Engineer: The target is a restriction endonuclease type IV Mrr domain-containing protein from Halobacteria: MSTQAKAGEMLVGAYHKFIGDCDFVTYQKTSLDTQTEVDVVGVDLDGEQEIYACEVVTHLGGMGYGSYQENRDRLERKFKRAEKLVTTEYDTAGTYTFQLWSLNTPKGLVTPLSELADEFEDDTGYELELVMNDDYTERIQDLRDLASSKNAQTNDLAFRFLQIFENLS

The starting nanobody, numbered sequentially, is: EVQLVESGGGLVQAGESLRLSCAASGSDKSLQVFGWYRQPPGKQREGVAAIYGKGIINYAESVKGRFAISKANAKNTVYLQMNSLRPEDTAVYYCKVPDRPGRYWGQGTQVTVSS

Modelled complex:
């Protein structure tokens, strides 16, 4: 039985499906051998076989000295595990892009996370894209704009809710 | 030059089943990744199912539990078992091998599901 995706994950999945042109979206992807979990996996087979592996949070955080380091370290471990899972299990000739989607990222974490993204790319050869704060909001606004104008011919629950909410007036 | 031939489409009643197949020829290597796509009338082509070299499978949410993708590696052939068909499944179905620049598509096979 599939696990039920969280609302934030479904929103990011809808972004990849409708804005990003991904052919398939999987939520809460686990490995066949372990309990490692990736929040959203988007797959675009029409392109260069692009695979997006996303971690989705609403609030990153703790404030204060050790909290930021602990959050950075936790995310580093999550993305290292995500890289191992998707590159092993999908085994495609294409490429992988890793993403952090965070609605609220404290200012004190922005630089540490940018450094993490650089280190991740140096270590793995794959981009870690930081979709944080204004970047998050701008991408979701693109999705909202699409939902406002598109006829209801979709089976995606999150996108249908956006269509409904954008047309309530 | 890779060539793809879909077969198995037809006209069926809602609730019935069809099995599509797609044979790939002209490749020097064993093909590992196959996809099924469909284009409903008046809509954009959409992904239905994909199978990868290690056996990982993706399904569109609208077909989970009803459709099953499989492959026969020795034959470079991919299959789509479609059960509990609904009128909304009416489309031209295509297979795809995302192996090389130029993305090879099949010619398509029509599936029509009447109520």
């Amino acid at each position: 039985m599939s696990t039920q995706a969280k609302a934030g994950e479904m929103l990011v999945g809808a972004y990849h499906k409708f804005i990003g042109d991904c052919d398939f979206v999987t939520y809460q992807k686990t490995s066949l051998d372990t309990q490692t979990e990736v929040d959203v996996v988007g797959v675009d087979l029409d392109g260069e076989q692009e695979i997006y592996a996303c971690e989705v949070v609403t609030h990153l955080g703790g404030m204060g000295y050790g909290s930021y380091q602990e959050n950075r370290d936790r995310l580093e471990r999550k993305f290292k595990r995500a890289e191992k899972l998707v590159t092993t299990e999908y085994d495609t000739a294409g490429t992988y892009t890793f993403q952090l989607w965070s609605l609220n990222t404290p200012k004190g974490l922005v630089t540490p996370l940018s450094e993490l993204a650089d280190e991740f790319e140096d270590d793995t050869g794959y981009e870690l894209e930081l979709v944080m704060n204004d970047d998050y909001t701008e991408r979701i606004q693109d999705l909202r704009d699409l939902a406002s104008s598109k006829n209801a011919q979709t089976n995606d629950l999150a996108f249908r809710f956006l269509q409904i909410f954008e047309n309530l007036s | 030059e890779v060539q793809l031939v879909e077969s198995g489409g037809g006209l069926v009643q809602a609730g019935e089943s069809l099995r599509l197949s797609c044979a790939a020829s002209g490749s020097d290597k064993s093909l590992q990744v196959f996809g099924w796509y469909r284009q409903p009338p008046g809509k954009q082509r959409e992904g239905v199912a994909a199978i990868y070299g290690k056996g990982i499978i993706n399904y569109a949410e609208s077909v989970k539990g009803r459709f099953a993708i499989s492959k026969a590696n020795a034959k470079n052939t991919v299959y789509l078992q479609m059960n509990s068909l609904r009128p909304e499944d009416t489309a031209v179905y295509y297979c795809k091998v995302p192996d090389r620049p130029g993305r090879y598509w099949g010619q398509g096979t029509q599936v029509t599901v009447s109520s």

Analyst: Every structure and binding change here is a computed prediction, not a measurement.

Engineer: The binder's Tyr52, in CDR2, rests against target Tyr90 and Thr92, while Tyr59 grazes target Phe24. Is binding impaired by mutating tyrosine 52 to asparagine and tyrosine 59 to valine?

Analyst: Yes, predicted binding is impaired, and the binder can't be placed reliably. Losing the ring at 52 may remove useful packing, but either mutation could be responsible.

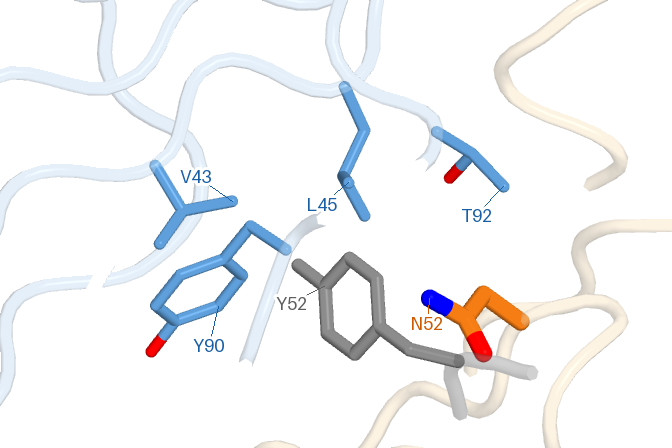
Tyrosine 52 to asparagine near target Tyr90 and Thr92, with the old side chain gray, the new orange and target residues blue. Here and below, any dashes link polar atoms that lie close in one sampled model; a bond that most other predictions lack is treated as absent in the text.

Engineer: In CDR2, Ile56 lies against target Glu89 and Tyr90; CDR3's Pro101 has no stable contact. Can I order isoleucine 56 to glycine with proline 101 to aspartate without losing binding?

Analyst: Yes, binding should improve greatly, making this the current lead. Gly56 forms a backbone-to-backbone hydrogen bond with target Glu89, while Asp101 stays unengaged. Shedding the side chain may let CDR2 approach closer, though neither mutation is isolated.

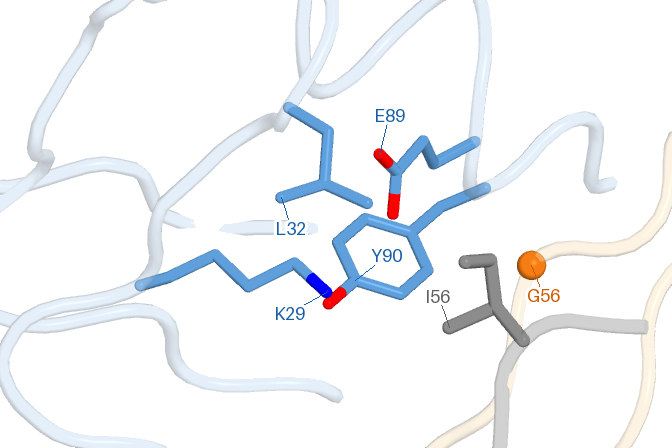
Isoleucine 56 to glycine near target Glu89 and Tyr90.

Engineer: Tyr52 now contacts target Leu45, Tyr90 and Asp91, Asn58 meets Phe24 and hydrogen-bonds to Tyr90, and Arg100 skims Gln49 and Ala93. Would tyrosine 52 to serine, asparagine 58 to serine and arginine 100 to asparagine be a step backward?

Analyst: Yes, predicted binding worsens sharply, with no dependable docking arrangement. The short serines plausibly leave the target's hydrophobic patch uncovered.

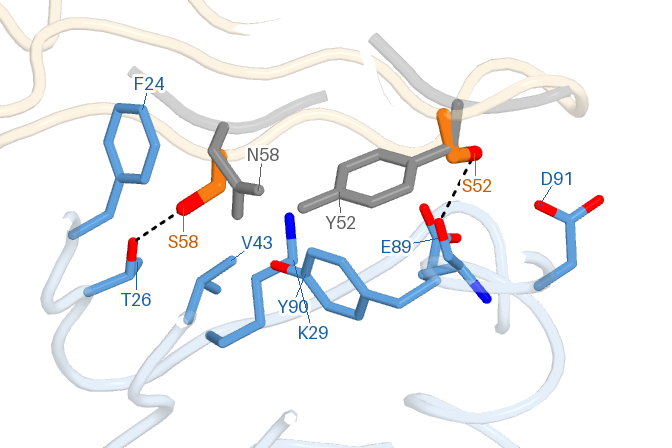
Tyrosine 52 to serine and asparagine 58 to serine near target Phe24 and Tyr90.

Engineer: CDR2's Lys54 leans on target Asp91 and hydrogen-bonds to it through its own backbone. Does lysine 54 to glutamine impair binding?

Analyst: No, it's predicted to be preserved. Gln54 keeps both interactions, suggesting the positive charge is dispensable. The current lead stays.

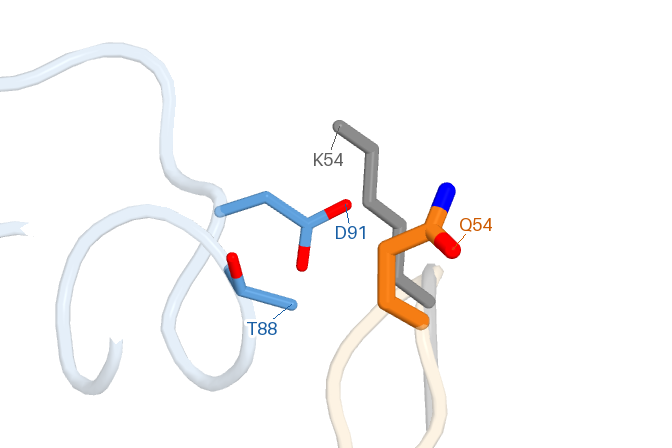
Lysine 54 to glutamine near target Thr88 and Asp91.

Engineer: Tyr52 covers target Leu45, Tyr90 and Asp91, Gly56 bonds to Glu89's backbone, and Asp99 brushes Gln49. Can I safely order tyrosine 52 to arginine, glycine 56 to arginine and aspartate 99 to threonine?

Analyst: No, binding likely drops steeply, and the modelled complex is uncertain. Despite the nearby acidic target residues, arginine may suit neither the hydrophobic patch at 52 nor the close approach at 56.

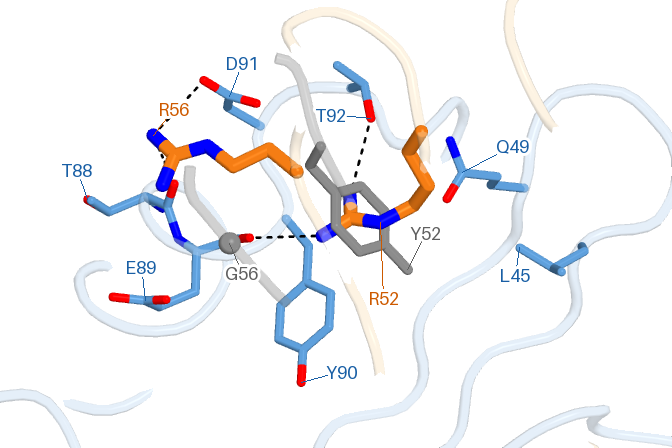
Tyrosine 52 to arginine and glycine 56 to arginine near target Glu89, Tyr90 and Asp91.

Engineer: Ala50, in CDR2, touches target Phe24. Would alanine 50 to leucine set us back?

Analyst: No, the prediction is more like standing still. Leu50 reaches target Val43 as well, and the binder's framework gains contacts with target Ala152 and Asn155. There seems to be room but no benefit, so we keep alanine.

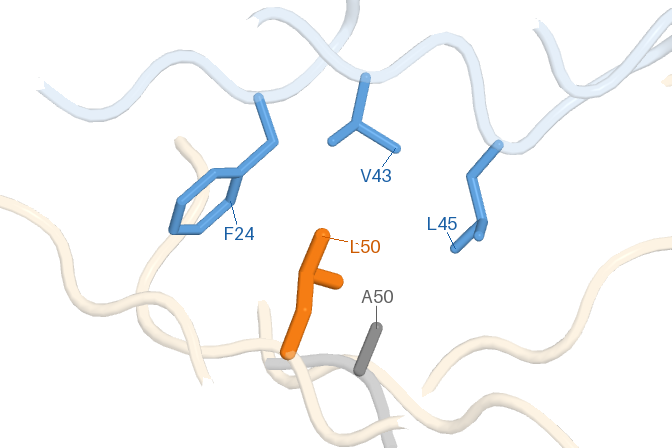
Alanine 50 to leucine near target Phe24 and Val43.

Engineer: CDR3's Pro98 sits against target Leu45. Is binding impaired by proline 98 to alanine?

Analyst: Not at all; predicted binding is enhanced, and this becomes the current lead. Ala98 only grazes target Gln49, but binder Leu31 gains target Thr92 and Ala93, and binder Lys96 hydrogen-bonds to the target's Leu45 backbone. The hydrogen bonds from Gly56 and Asn58 disappear. Removing proline's rigid ring may let the loops resettle.

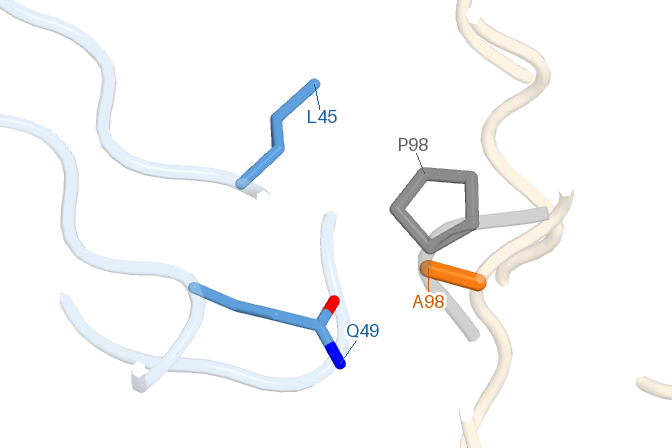
Proline 98 to alanine near target Leu45 and Gln49.

Engineer: Tyr52 still meets target Leu45, Tyr90 and Asp91, and Gly56 skims Glu89. CDR3's Arg103 contacts target Asp46 and bonds to Gly47's backbone. Can I order tyrosine 52 to histidine, glycine 56 to serine and arginine 103 to histidine without worry?

Analyst: No, expect much weaker binding. Ser56 hydrogen-bonds to target Glu89, but His52 retains only Tyr90, and His103 only the Gly47 bond. The lost packing probably outweighs the new bond.

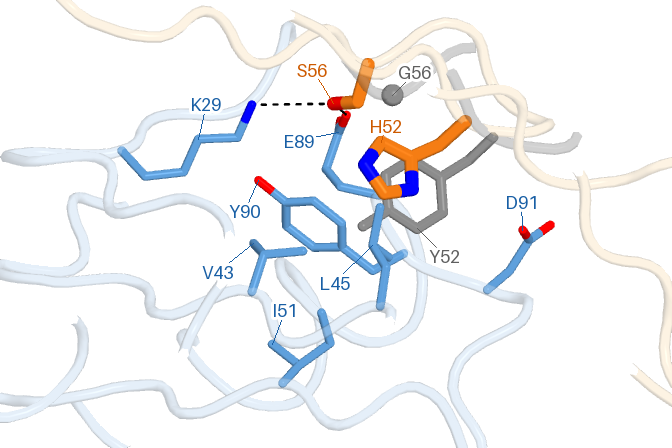
Tyrosine 52 to histidine and glycine 56 to serine near target Leu45, Glu89 and Tyr90.

Engineer: CDR1's Val33 touches target Leu45, and Gly56 lies just beside target Glu89. Would valine 33 to isoleucine plus glycine 56 to lysine be a step backward?

Analyst: Yes, a large one in the prediction, which finds no trustworthy placement. Either larger side chain could crowd the interface, although every design that gives 56 a side chain again has fared badly.

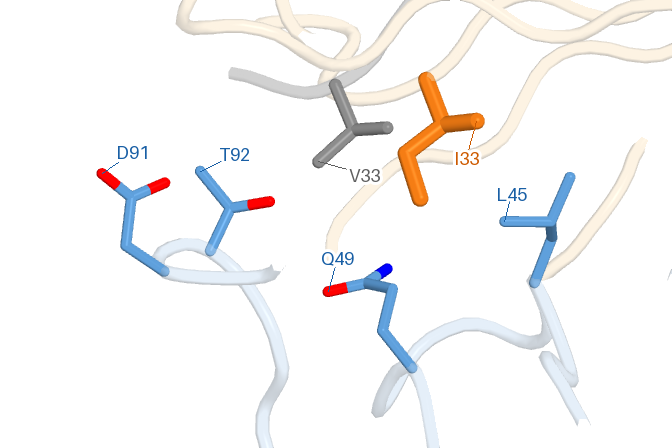
Valine 33 to isoleucine near target Leu45 and Gln49.

Engineer: Tyr52 lies across target Leu45, Tyr90 and Asp91. Ala98 and Asp99 brush target Gln49, with Asp99 also near Ala93. Is binding impaired by tyrosine 52 to tryptophan, alanine 98 to phenylalanine and aspartate 99 to phenylalanine?

Analyst: No, it's predicted to be enhanced, so all three enter the current lead. Trp52 keeps those contacts and adds target Ile51 and Thr92. Phe98 covers target Leu45 and Asp46, while Phe99 has no lasting partner. Binder Gln32 gains hydrogen bonds to target Gln49 and Asp91's backbone, though Leu31 loses its contacts. The larger rings plausibly bury Leu45 better, but the credit can't be divided.

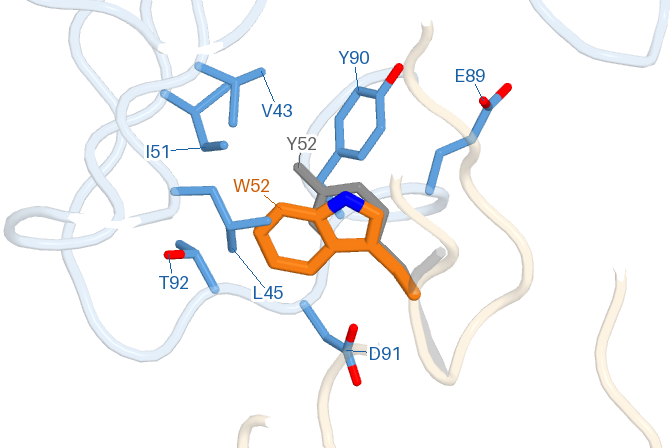
Tyrosine 52 to tryptophan near target Leu45, Ile51, Tyr90 and Thr92.

Engineer: Lys54 still leans on target Asp91. Can I order lysine 54 to tyrosine without losing binding?

Analyst: Yes, binding should hold steady. Tyr54 spreads over target Thr88, Glu89 and Asp91, and its backbone bonds to Asp91. As with glutamine, the side chain seems to matter little, so lysine stays.

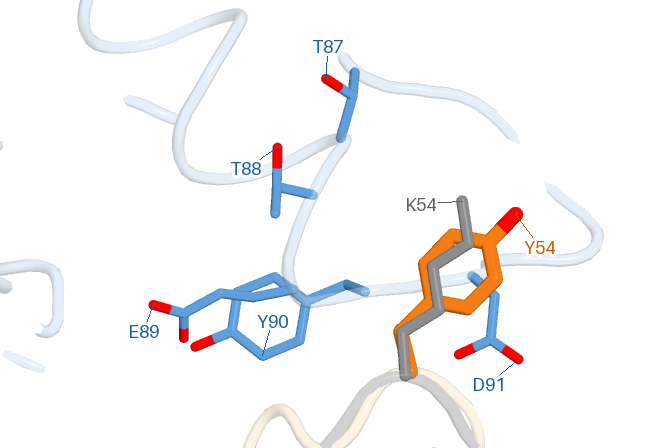
Lysine 54 to tyrosine near target Thr88, Glu89 and Asp91.

Engineer: Trp52 spans target Leu45, Ile51 and Tyr90 through Thr92, and Ile57's backbone hydrogen-bonds to Tyr90. Would tryptophan 52 to leucine with isoleucine 57 to arginine be a step backward?

Analyst: Yes, modelled binding is far worse. Leu52 touches target Val43, Leu45, Gln49 and Tyr90 but gives up Ile51, Asp91 and Thr92. Arg57 loses the backbone bond and merely skims target Lys29, and binder Gln32's bonds vanish. Hydrophobicity alone may not suffice at 52, though arginine could share the blame.

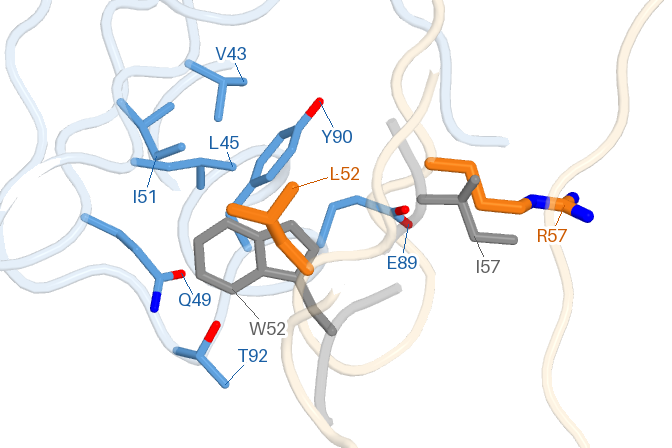
Tryptophan 52 to leucine and isoleucine 57 to arginine near target Leu45, Ile51 and Tyr90.

Engineer: CDR2's Gly55 makes only glancing contact with target Glu89. Does glycine 55 to serine impair binding?

Analyst: Yes, severely, according to the prediction. Ser55 just grazes target Thr88 and Glu89. Binder Trp52 and Gln32 shift away from target Asp91, and binder Tyr37 leaves target Asp46. The loop may need a backbone shape that glycine adopts most easily.

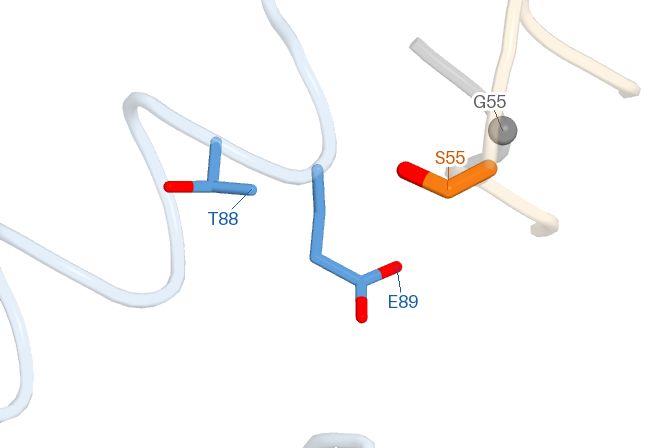
Glycine 55 to serine near target Thr88 and Glu89.

Engineer: Ile57's backbone bonds to target Tyr90, Asn58 touches Phe24, and Phe98 covers Leu45 and Asp46. Can I safely order isoleucine 57 to threonine, asparagine 58 to isoleucine and phenylalanine 98 to tyrosine?

Analyst: Yes, predicted binding is about the same. Thr57 adds a backbone bond to target Lys29, and Ile58 extends to Thr26 and Val43. However, Tyr98 keeps only Leu45, and binder Tyr37 loses its hydrogen bond to target Asp23. Gains and losses may cancel, and the current lead stands.

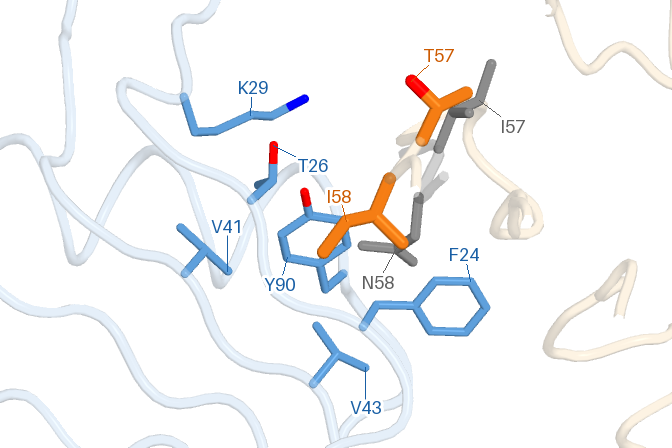
Isoleucine 57 to threonine and asparagine 58 to isoleucine near target Phe24, Lys29 and Tyr90.

Engineer: Back at Gly55, which skims target Glu89, would glycine 55 to arginine set us back?

Analyst: Yes, predicted binding falls sharply. Arg55 forms a salt bridge with target Asp33 and lies against Glu89, yet the same Asp91 and Asp46 contacts disappear as with serine. That again suggests the loop depends on glycine.

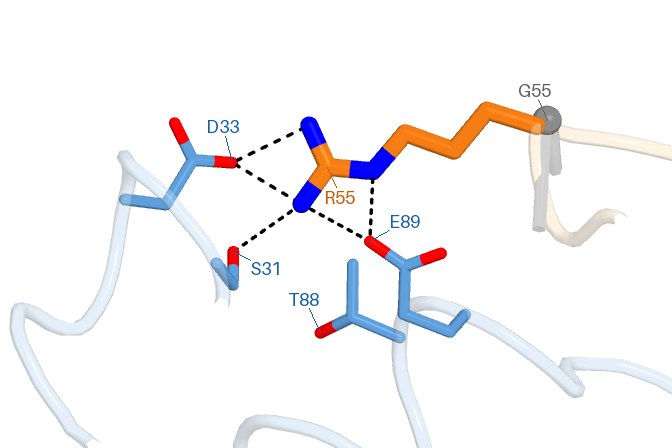
Glycine 55 to arginine near target Asp33 and Glu89.

Engineer: Which design comes out best overall?

Analyst: The one carrying Trp52, Gly56, Phe98, Phe99 and Asp101, confidently modelled and predicted to bind far better than the start: EVQLVESGGGLVQAGESLRLSCAASGSDKSLQVFGWYRQPPGKQREGVAAIWGKGGINYAESVKGRFAISKANAKNTVYLQMNSLRPEDTAVYYCKVFFRDGRYWGQGTQVTVSS

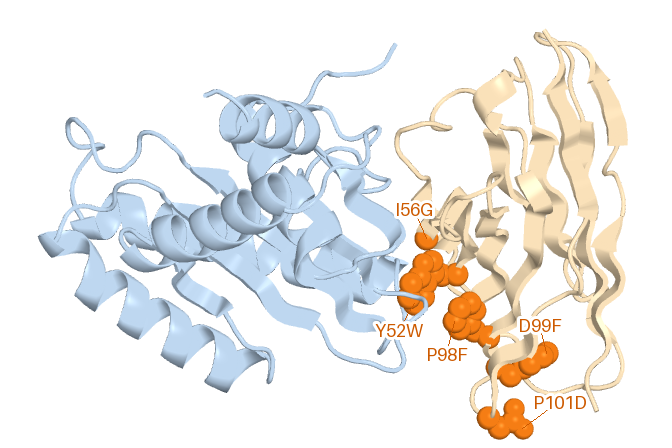
The final complex, with the target pale blue, the binder pale orange and side chains that differ from the start as orange spheres.

Engineer: What does this target want from a binder?

Analyst: The predictions favor hydrophobic cover around target Leu45, Ile51 and Tyr90, supplied by a large aromatic at binder position 52, with Val33 and Phe98 also on Leu45. They favor glycine at 55 and probably at 56, where CDR2's backbone meets target Glu89.

Polar contacts surround that core: binder Gln32 with target Gln49 and Asp91, Tyr37 with Asp23, and Lys96 and Arg103 with Asp46. Binder positions 50 and 54 tolerate some variation, as 57 and 58 apparently do.

The predictions argue against proline at 98, side chains at 55 and, less certainly, side chains at 56 or smaller or charged residues at 52. Even a new salt bridge may not repay disturbing that loop.